# Mutating a nanobody against a Bacteroidales PIN domain protein

The target was a putative nucleic acid-binding protein containing a PIN domain, from unclassified Bacteroidales.

Target sequence: MARYLLDTNIVLAYQFRPDTLDKNTAELLYDYDNQLYVSTVSIQELIHLHKREKIETDWKKPEDILPAIDATFEILPVKKEHLMTYSKLSAAKSHNDPNDHLIISQAITERITLVSMDREFRHYTKQKLSFIFSS

Starting nanobody sequence: EVQLVESGGGLVQPGGSLRLSCAASGFYFKYNAMSWVRQAPGKGLEWVATIRAFDDKTDYVDSVKGRFTISRDNAKKSLYLQMNSLRAEDTAVYYCAKLGQRSKSIEYRGQGTLVTVSS

Co-folded model of the target and the binder:
Amino acid sequence: MARYLLDTNIVLAYQFRPDTLDKNTAELLYDYDNQLYVSTVSIQELIHLHKREKIETDWKKPEDILPAIDATFEILPVKKEHLMTYSKLSAAKSHNDPNDHLIISQAITERITLVSMDREFRHYTKQKLSFIFSS
Amino acid sequence: EVQLVESGGGLVQPGGSLRLSCAASGFYFKYNAMSWVRQAPGKGLEWVATIRAFDDKTDYVDSVKGRFTISRDNAKKSLYLQMNSLRAEDTAVYYCAKLGQRSKSIEYRGQGTLVTVSS
Repeated sequence: MARYLLDTNIVLAYQFRPDTLDKNTAELLYDYDNQLYVSTVSIQELIHLHKREKIETDWKKPEDILPAIDATFEILPVKKEHLMTYSKLSAAKSHNDPNDHLIISQAITERITLVSMDREFRHYTKQKLSFIFSS
Repeated sequence: EVQLVESGGGLVQPGGSLRLSCAASGFYFKYNAMSWVRQAPGKGLEWVATIRAFDDKTDYVDSVKGRFTISRDNAKKSLYLQMNSLRAEDTAVYYCAKLGQRSKSIEYRGQGTLVTVSS
């Protein structure tokens, strides 16, 4: 049984477009024995993008998002220990998104493998991030 | 909408065999672990068997191990339960179930198919 933290794009693929996940990622995420987590940071981003009509989903209203995520995934709230890791994190060059840095810090703190379509996260494996890139 | 439709139940004598089928729609069948659960008259739901996505690994409740075989056909979006050496205690309504990834409990089930094992 492995634990995975999913970023926003992986959540969207898992929920609505699983055929866009590469085969290895799909096998890991749909493995019934594995646990899937979504950060409250990612939930906030989903709500924001939904309100601005920037994502295509089956969710009718922004307030439907949190219950739908809670039904499928374990929610990982930001805790003070995550913020301590965040304060020590050295940002990679040209990687400036503080929300990404916080999600990375949560994954490091909790020793959960982060799954993302964003290659920039690979630069944090030297700082103890366990990371799976999904193409 | 998620739909699960069970079939293949009926009356059978002890020692007999039945094959249950479940037609699935409304979700990505091949990506999901699937289960059979059953409810004997006046009893709660009992988990019977699970088949995993991808590697098709199976697991069974001890009372049916060696007698029942769960299988799937992803192309037909179908789940099956081959039941051999049936016993009176196997009498139940059998439900095809999709389990929730988080809850590890039944997220959706069909209306069931009745299996009666009686002389």

All structures and outcomes here were computed predictions, not laboratory measurements. Residues are numbered sequentially along each chain, not by an antibody scheme.

The target site combined nonpolar surfaces at Pro18, Tyr30 and Tyr32 with exposed backbone and the acidic Asp31, Asp33, Asp70 and Glu74. Of the nanobody's three binding loops, CDR1 lay against the proline and tyrosines, CDR2 met target residues between Ala26 and Asp33, and CDR3 reached from around Tyr32 to the stretch between Asp70 and Glu74. Each trial mutated the working design, meaning the best nanobody so far.

## Trial 1

Mutating arginine 52 to aspartate in CDR2 reduced predicted binding, and the starting design was retained. Arg52 had formed salt bridges with target Asp31 and Asp33, whereas the mutant could not be placed reliably. In this background, reversing the charge probably removed that attraction without compensation.

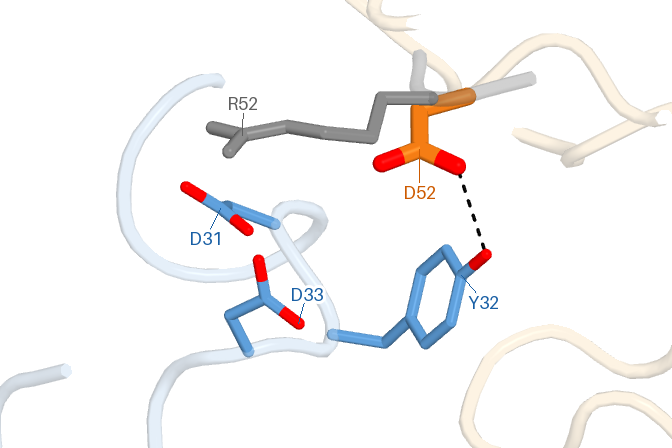
Arginine 52 to aspartate, with the old side chain in gray, the new one in orange and target Asp31, Tyr32 and Asp33 in blue. Only one of the repeated predictions is pictured each time, with dashes for its possible hydrogen bonds; only those that persist from model to model count as bonds in the text.

## Trial 2

Changing tyrosine 31 to valine in CDR1 decreased predicted affinity and was not kept. The tyrosine had rested against target Pro18 and Tyr30. No dependable binding geometry emerged for the mutant, but valine was plausibly too short to span those residues.

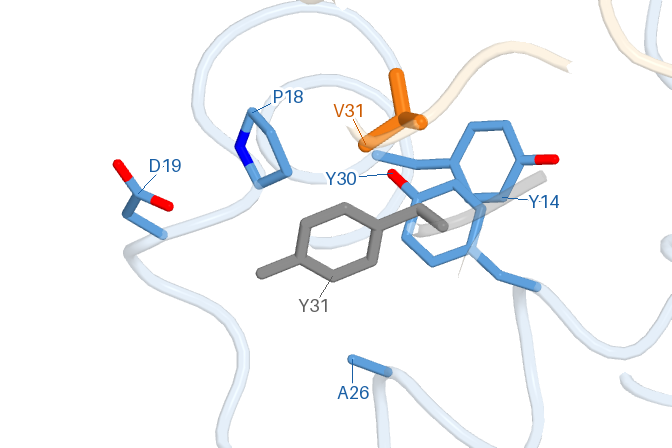
Tyrosine 31 to valine, with target Pro18, Ala26 and Tyr30.

## Trial 3

With arginine 102 to lysine in CDR3, the modelled interface improved, and the mutant became the working design. Like arginine, lysine bonded to both the side chain and backbone of target Asp70 and lay along Thr72, Phe73 and Glu74. It gave up a salt bridge with Glu74 but gained a hydrogen bond to the Phe73 backbone, suggesting that its compact charged tip fitted this stretch better.

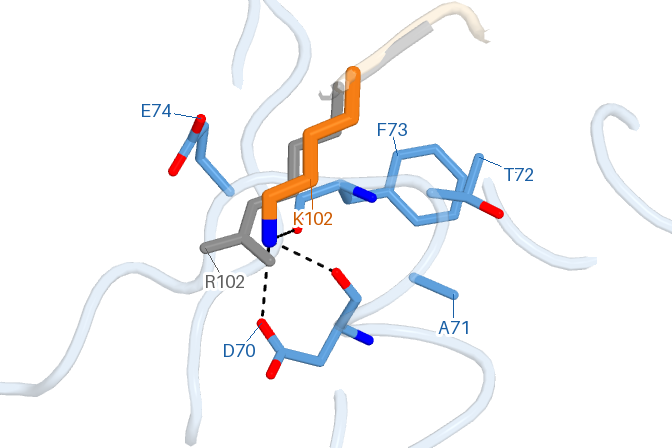
Arginine 102 to lysine, with target Asp70 through Glu74.

## Trial 4

Predicted binding fell sharply on mutating leucine 99 to tyrosine in CDR3, so leucine stayed. It had packed against target Tyr32, and the mutant had no trustworthy placement. A longer, rigid ring may have been hard to accommodate there.

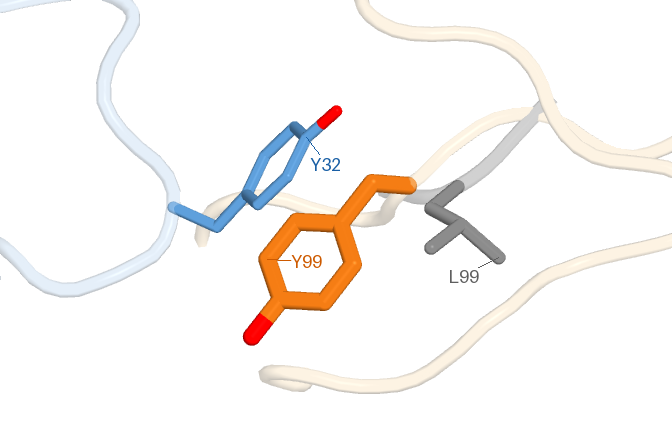
Leucine 99 to tyrosine, with target Tyr32.

## Trial 5

Tyrosine 28 to asparagine, lysine 102 to arginine and serine 105 to threonine were together expected to hurt binding greatly, and were discarded. In CDR1, Tyr28 had touched target Pro18 and hydrogen-bonded to the Phe16 backbone, while Ser105 in CDR3 had no steady contact. Restoring arginine undid an earlier gain, and losing the ring at 28 may have added to the cost, but the mutant complex was too uncertain to interpret.

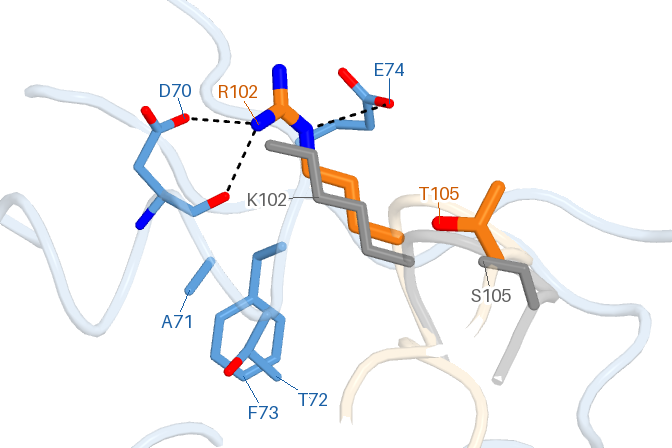
Lysine 102 to arginine and serine 105 to threonine, with target Asp70 through Glu74.

## Trial 6

The modelled interface deteriorated with tyrosine 31 to tryptophan, and tyrosine remained. Tryptophan preserved the packing against target Pro18 and Tyr30 and also reached Ala26. These contacts did not explain the decline, but showed that touching more of the target need not help.

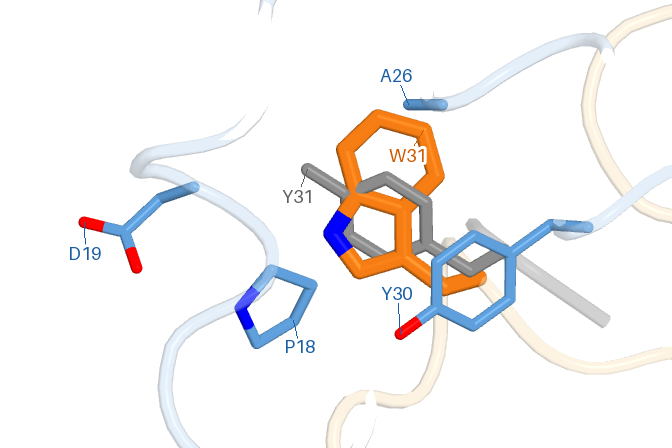
Tyrosine 31 to tryptophan, with target Pro18, Asp19, Ala26 and Tyr30.

## Trial 7

Combining tyrosine 31 to alanine, leucine 99 to histidine and lysine 102 to serine greatly decreased predicted affinity, and none was kept. The original residues had supplied packing against target Pro18, Tyr30 and Tyr32 and a salt bridge with Asp70. No reliable complex emerged, possibly because several anchors were disturbed at once, though their separate effects were unknown.

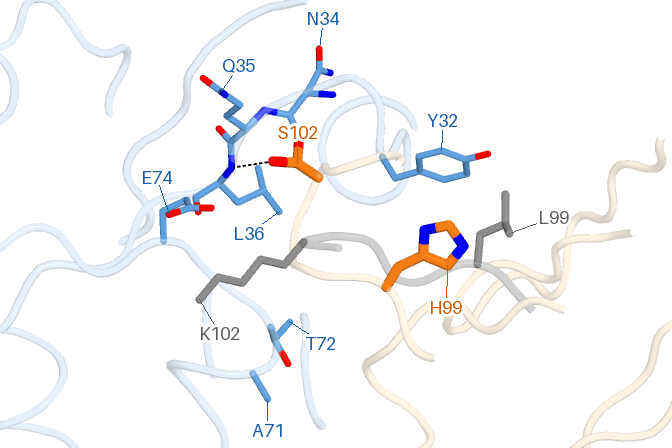
Lysine 102 to serine and leucine 99 to histidine, with target Tyr32, Asn34, Thr72 and Glu74.

## Trial 8

Mutating glutamine 101 to lysine in CDR3 left predicted binding essentially unchanged, so glutamine stayed. Lysine maintained the hydrogen bonds to the target backbone at Asp31 and Asn34 and the packing against Leu36, adding a bond to the Leu29 backbone and contact with Thr72. Binder Lys104, however, lost its bond to the Asn34 backbone, which may have offset those gains.

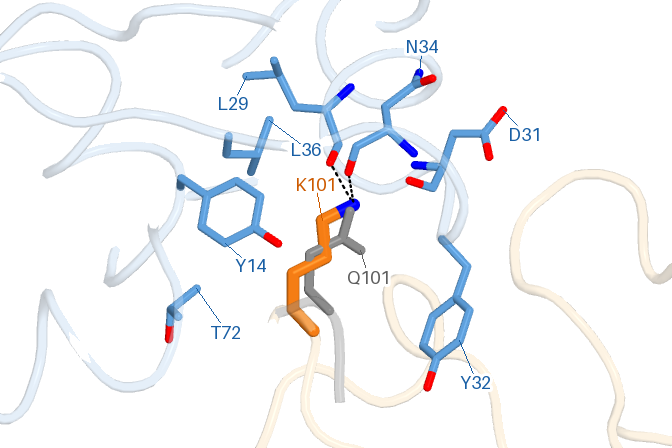
Glutamine 101 to lysine, with target Leu29, Asp31, Asn34, Leu36 and Thr72.

## Trial 9

Arginine 52 to tyrosine, glycine 100 to threonine and serine 105 to isoleucine jointly reduced predicted binding and were dropped. Tyr52 leaned on target Tyr32 in place of the salt bridges with Asp31 and Asp33. In CDR3, Thr100 only grazed target Tyr32 and Ala71, and Ile105 found no steady partner. Binder Lys57 gained a salt bridge with Asp33 and Gln101 a bond to the Leu29 backbone, while Lys104 lost its bond to Asn34. The new contacts apparently did not repay the losses.

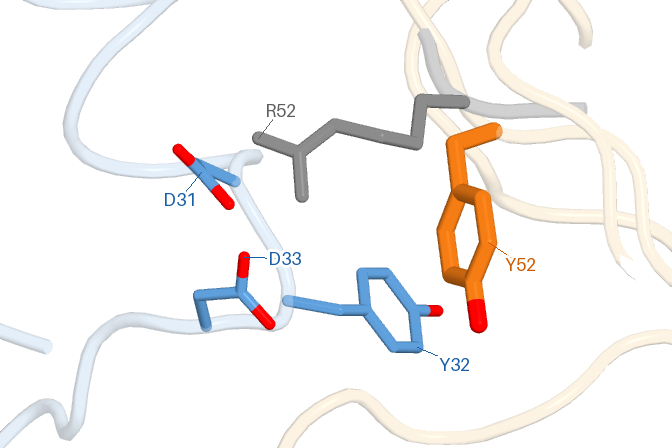
Arginine 52 to tyrosine, with target Asp31, Tyr32 and Asp33.

## Trial 10

Changing tyrosine 28 to phenylalanine increased predicted affinity, and the mutation joined the working design. The ring stayed against target Pro18 and now packed with Phe16 instead of hydrogen-bonding to its backbone. Binder Tyr31 also gained contact with target Ala26. This patch seemed to reward nonpolar packing more than a hydrogen bond that water could also supply.

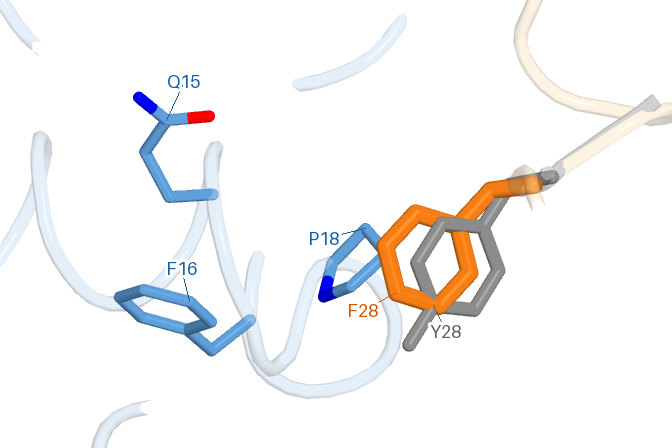
Tyrosine 28 to phenylalanine, with target Gln15, Phe16 and Pro18.

## Trial 11

Arginine 52 to aspartate, aspartate 56 to glycine and glycine 100 to asparagine together improved the modelled interface, and all three were carried forward. Arg52 had by now been paired only with target Asp31. Asp52 lay against that residue despite their like charges, touched Tyr32 and hydrogen-bonded to the Tyr32 backbone. Asn100 added a bond to the backbone of target Ala71, while position 56 in CDR2 had no steady contact before or after.

Binder Lys57 gained a salt bridge with target Asp33, and binder Ala53 and Phe54 gained packing against Tyr30. Binder Tyr31, Gln101 and Lys104 lost contacts with Ala26, Leu36 and Asn34, respectively. Since Asp52 alone had been unfavorable in trial 1, its effect probably depended on context. Removing the nearby charge at 56 may have helped, but no single mutation could be credited.

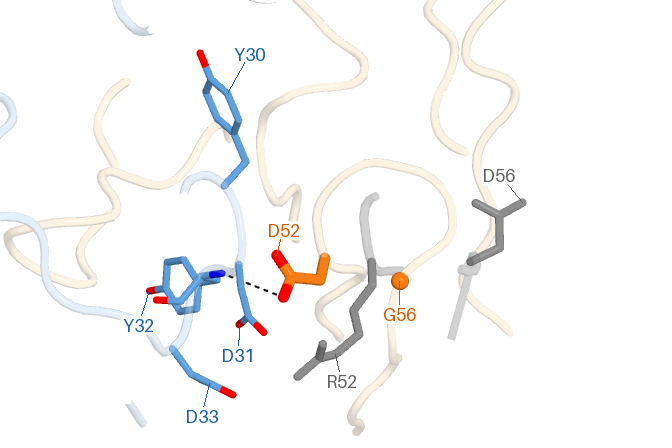
Arginine 52 to aspartate and aspartate 56 to glycine, with target Tyr30 through Asp33.

## Trial 12

Glutamine 101 to tryptophan was expected to hurt binding severely and was rejected. Glutamine had hydrogen-bonded to target Tyr14 and to the backbone of Leu29, Asp31 and Asn34, while touching Tyr32. The mutant could not be positioned with confidence; a bulky ring system presumably could not reproduce that polar network.

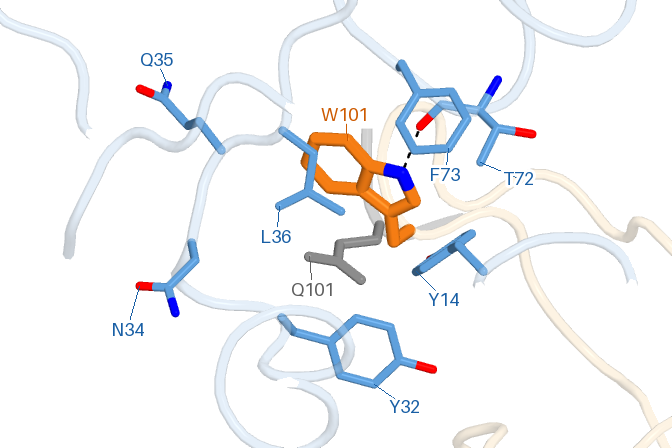
Glutamine 101 to tryptophan, with target Tyr14, Tyr32, Asn34 and Leu36.

## Trial 13

Predicted affinity dropped steeply with alanine 53 to methionine, phenylalanine 54 to valine and glutamine 101 to leucine, leaving the working design as it was. In CDR2, Ala53 had touched target Tyr30, and Phe54 had covered Ala26, Glu27 and Tyr30. Losing that ring and the hydrogen-bonding amide at 101 were both plausible causes, but no credible complex was obtained and the effects could not be separated.

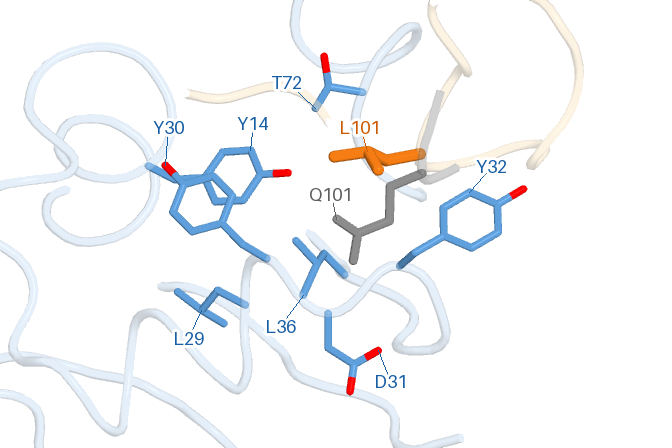
Glutamine 101 to leucine, with target Tyr14, Leu29, Asp31 and Tyr32.

## Trial 14

Mutating aspartate 52 to asparagine reduced predicted binding, so aspartate remained. Asparagine replaced the like-charge pairing with a hydrogen bond to target Asp31 and kept the bond to the Tyr32 backbone, but no longer packed against Tyr32. Binder Ala53 also lost contact with target Tyr30, and binder Asp55 came close to Asp31. Relieving one repulsion thus seemed to introduce another and to cost packing.

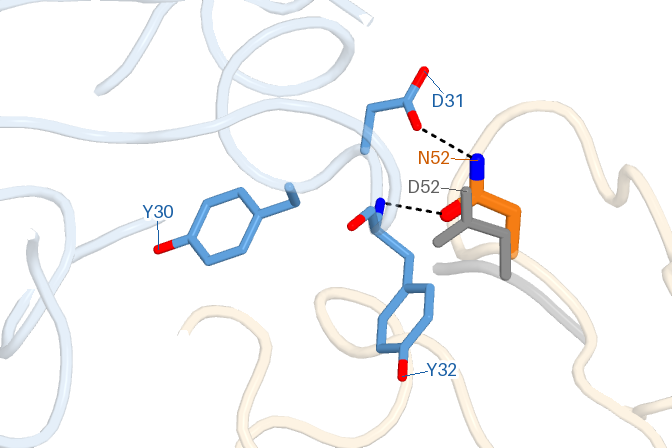
Aspartate 52 to asparagine, with target Tyr30, Asp31 and Tyr32.

## Trial 15

With lysine 104 to phenylalanine in CDR3, the modelled interface deteriorated greatly, and the mutation was discarded. Phenylalanine still touched target Tyr32, but both hydrogen bonds to that residue disappeared. Binder Asp52, Ala53 and Leu99 also lost packing against Asp31, Tyr30 and Tyr32, respectively, suggesting that Lys104 helped seat both CDR2 and CDR3.

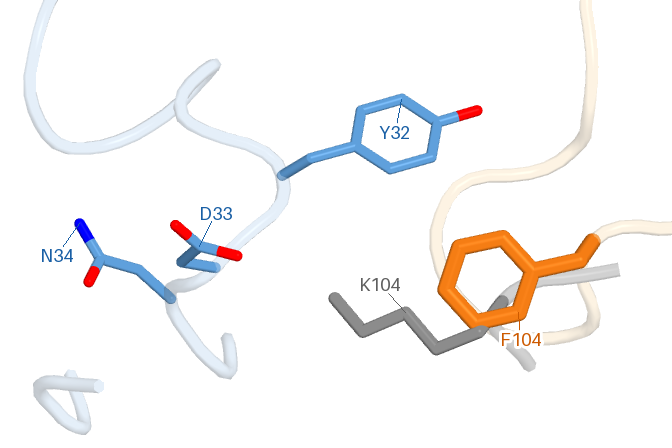
Lysine 104 to phenylalanine, with target Tyr32, Asp33 and Asn34.

## Trial 16

Aspartate 52 to glutamine, aspartate 55 to serine and serine 105 to glycine made little difference to predicted affinity and were not adopted. Gln52 hydrogen-bonded to target Asp31 and Asp33 and retained the Tyr32 contacts, while Ser55 and Gly105 only brushed the target. Binder Lys104 recovered its bond to Asn34 and Gln101 its packing against Leu36, but Gln101 lost its bonds to Tyr14 and Leu29, and Ala53 left Tyr30. Gains and losses appeared to balance.

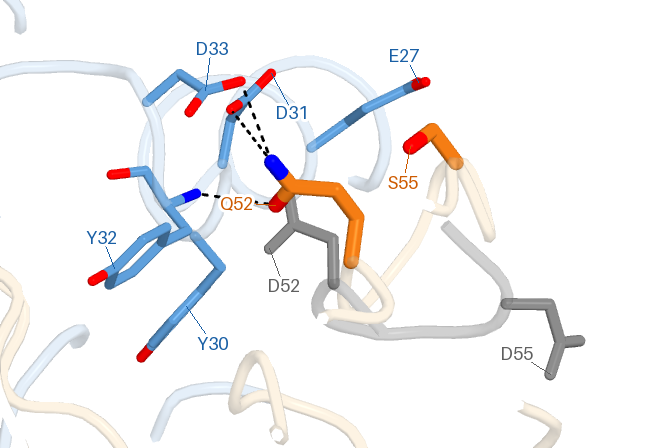
Aspartate 52 to glutamine and aspartate 55 to serine, with target Glu27 and Tyr30 through Asp33.

## Trial 17

Changing leucine 99 to tryptophan strongly reduced predicted binding, and leucine was retained. Tryptophan still lay against target Tyr32, but binder Asp52 lost its packing with Asp31 and Tyr32 and its bond to the Tyr32 backbone. The larger side chain may have crowded CDR2 away from the target.

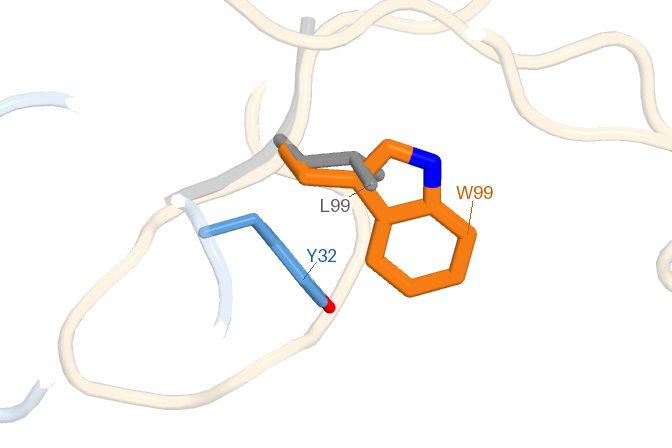
Leucine 99 to tryptophan, with target Tyr32.

## The final design and what the target favored

The best design came from trial 11 and differed from the start in carrying Phe28, Asp52, Gly56, Asn100 and Lys102. Its predicted binding was far better than the starting nanobody's, although confidence in its modelled interface was moderate.

Final sequence: EVQLVESGGGLVQPGGSLRLSCAASGFFFKYNAMSWVRQAPGKGLEWVATIDAFDGKTDYVDSVKGRFTISRDNAKKSLYLQMNSLRAEDTAVYYCAKLNQKSKSIEYRGQGTLVTVSS

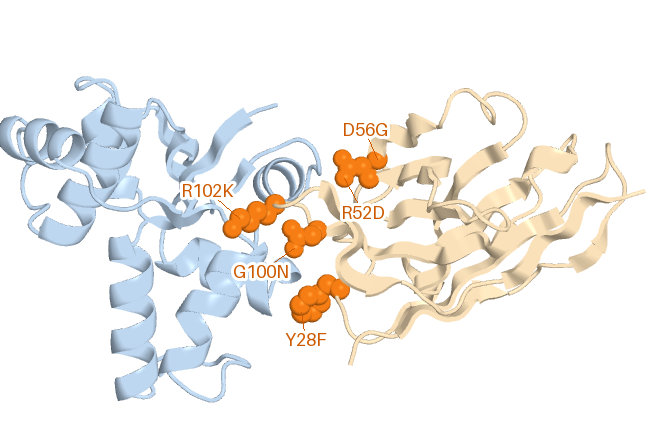
The final complex, with the target in pale blue, the binder in pale orange and side chains that differ from the start as orange spheres.

The predictions favored aromatic rings on the target's nonpolar surfaces: phenylalanine at binder position 28 against Phe16 and Pro18, and tyrosine at 31 between Pro18 and Tyr30. Binder Ala53 and Phe54 also covered Tyr30, though neither was tested alone. In CDR3, they favored leucine at 99 and lysine at 104 against target Tyr32, a slender hydrogen-bond donor such as glutamine or lysine at 101, and lysine at 102 for target Asp70 and the neighboring backbone.

Charge matching alone was a poor guide at position 52. Aspartate was favored there in a design that also had Gly56 and Asn100, with binder Lys57 pairing with target Asp31 and Asp33. The predictions argued against aromatic replacements at 99, 101 and 104, against valine or tryptophan at 31, and against mutations that loosened the shared grip of CDR2 and CDR3 around target Tyr32.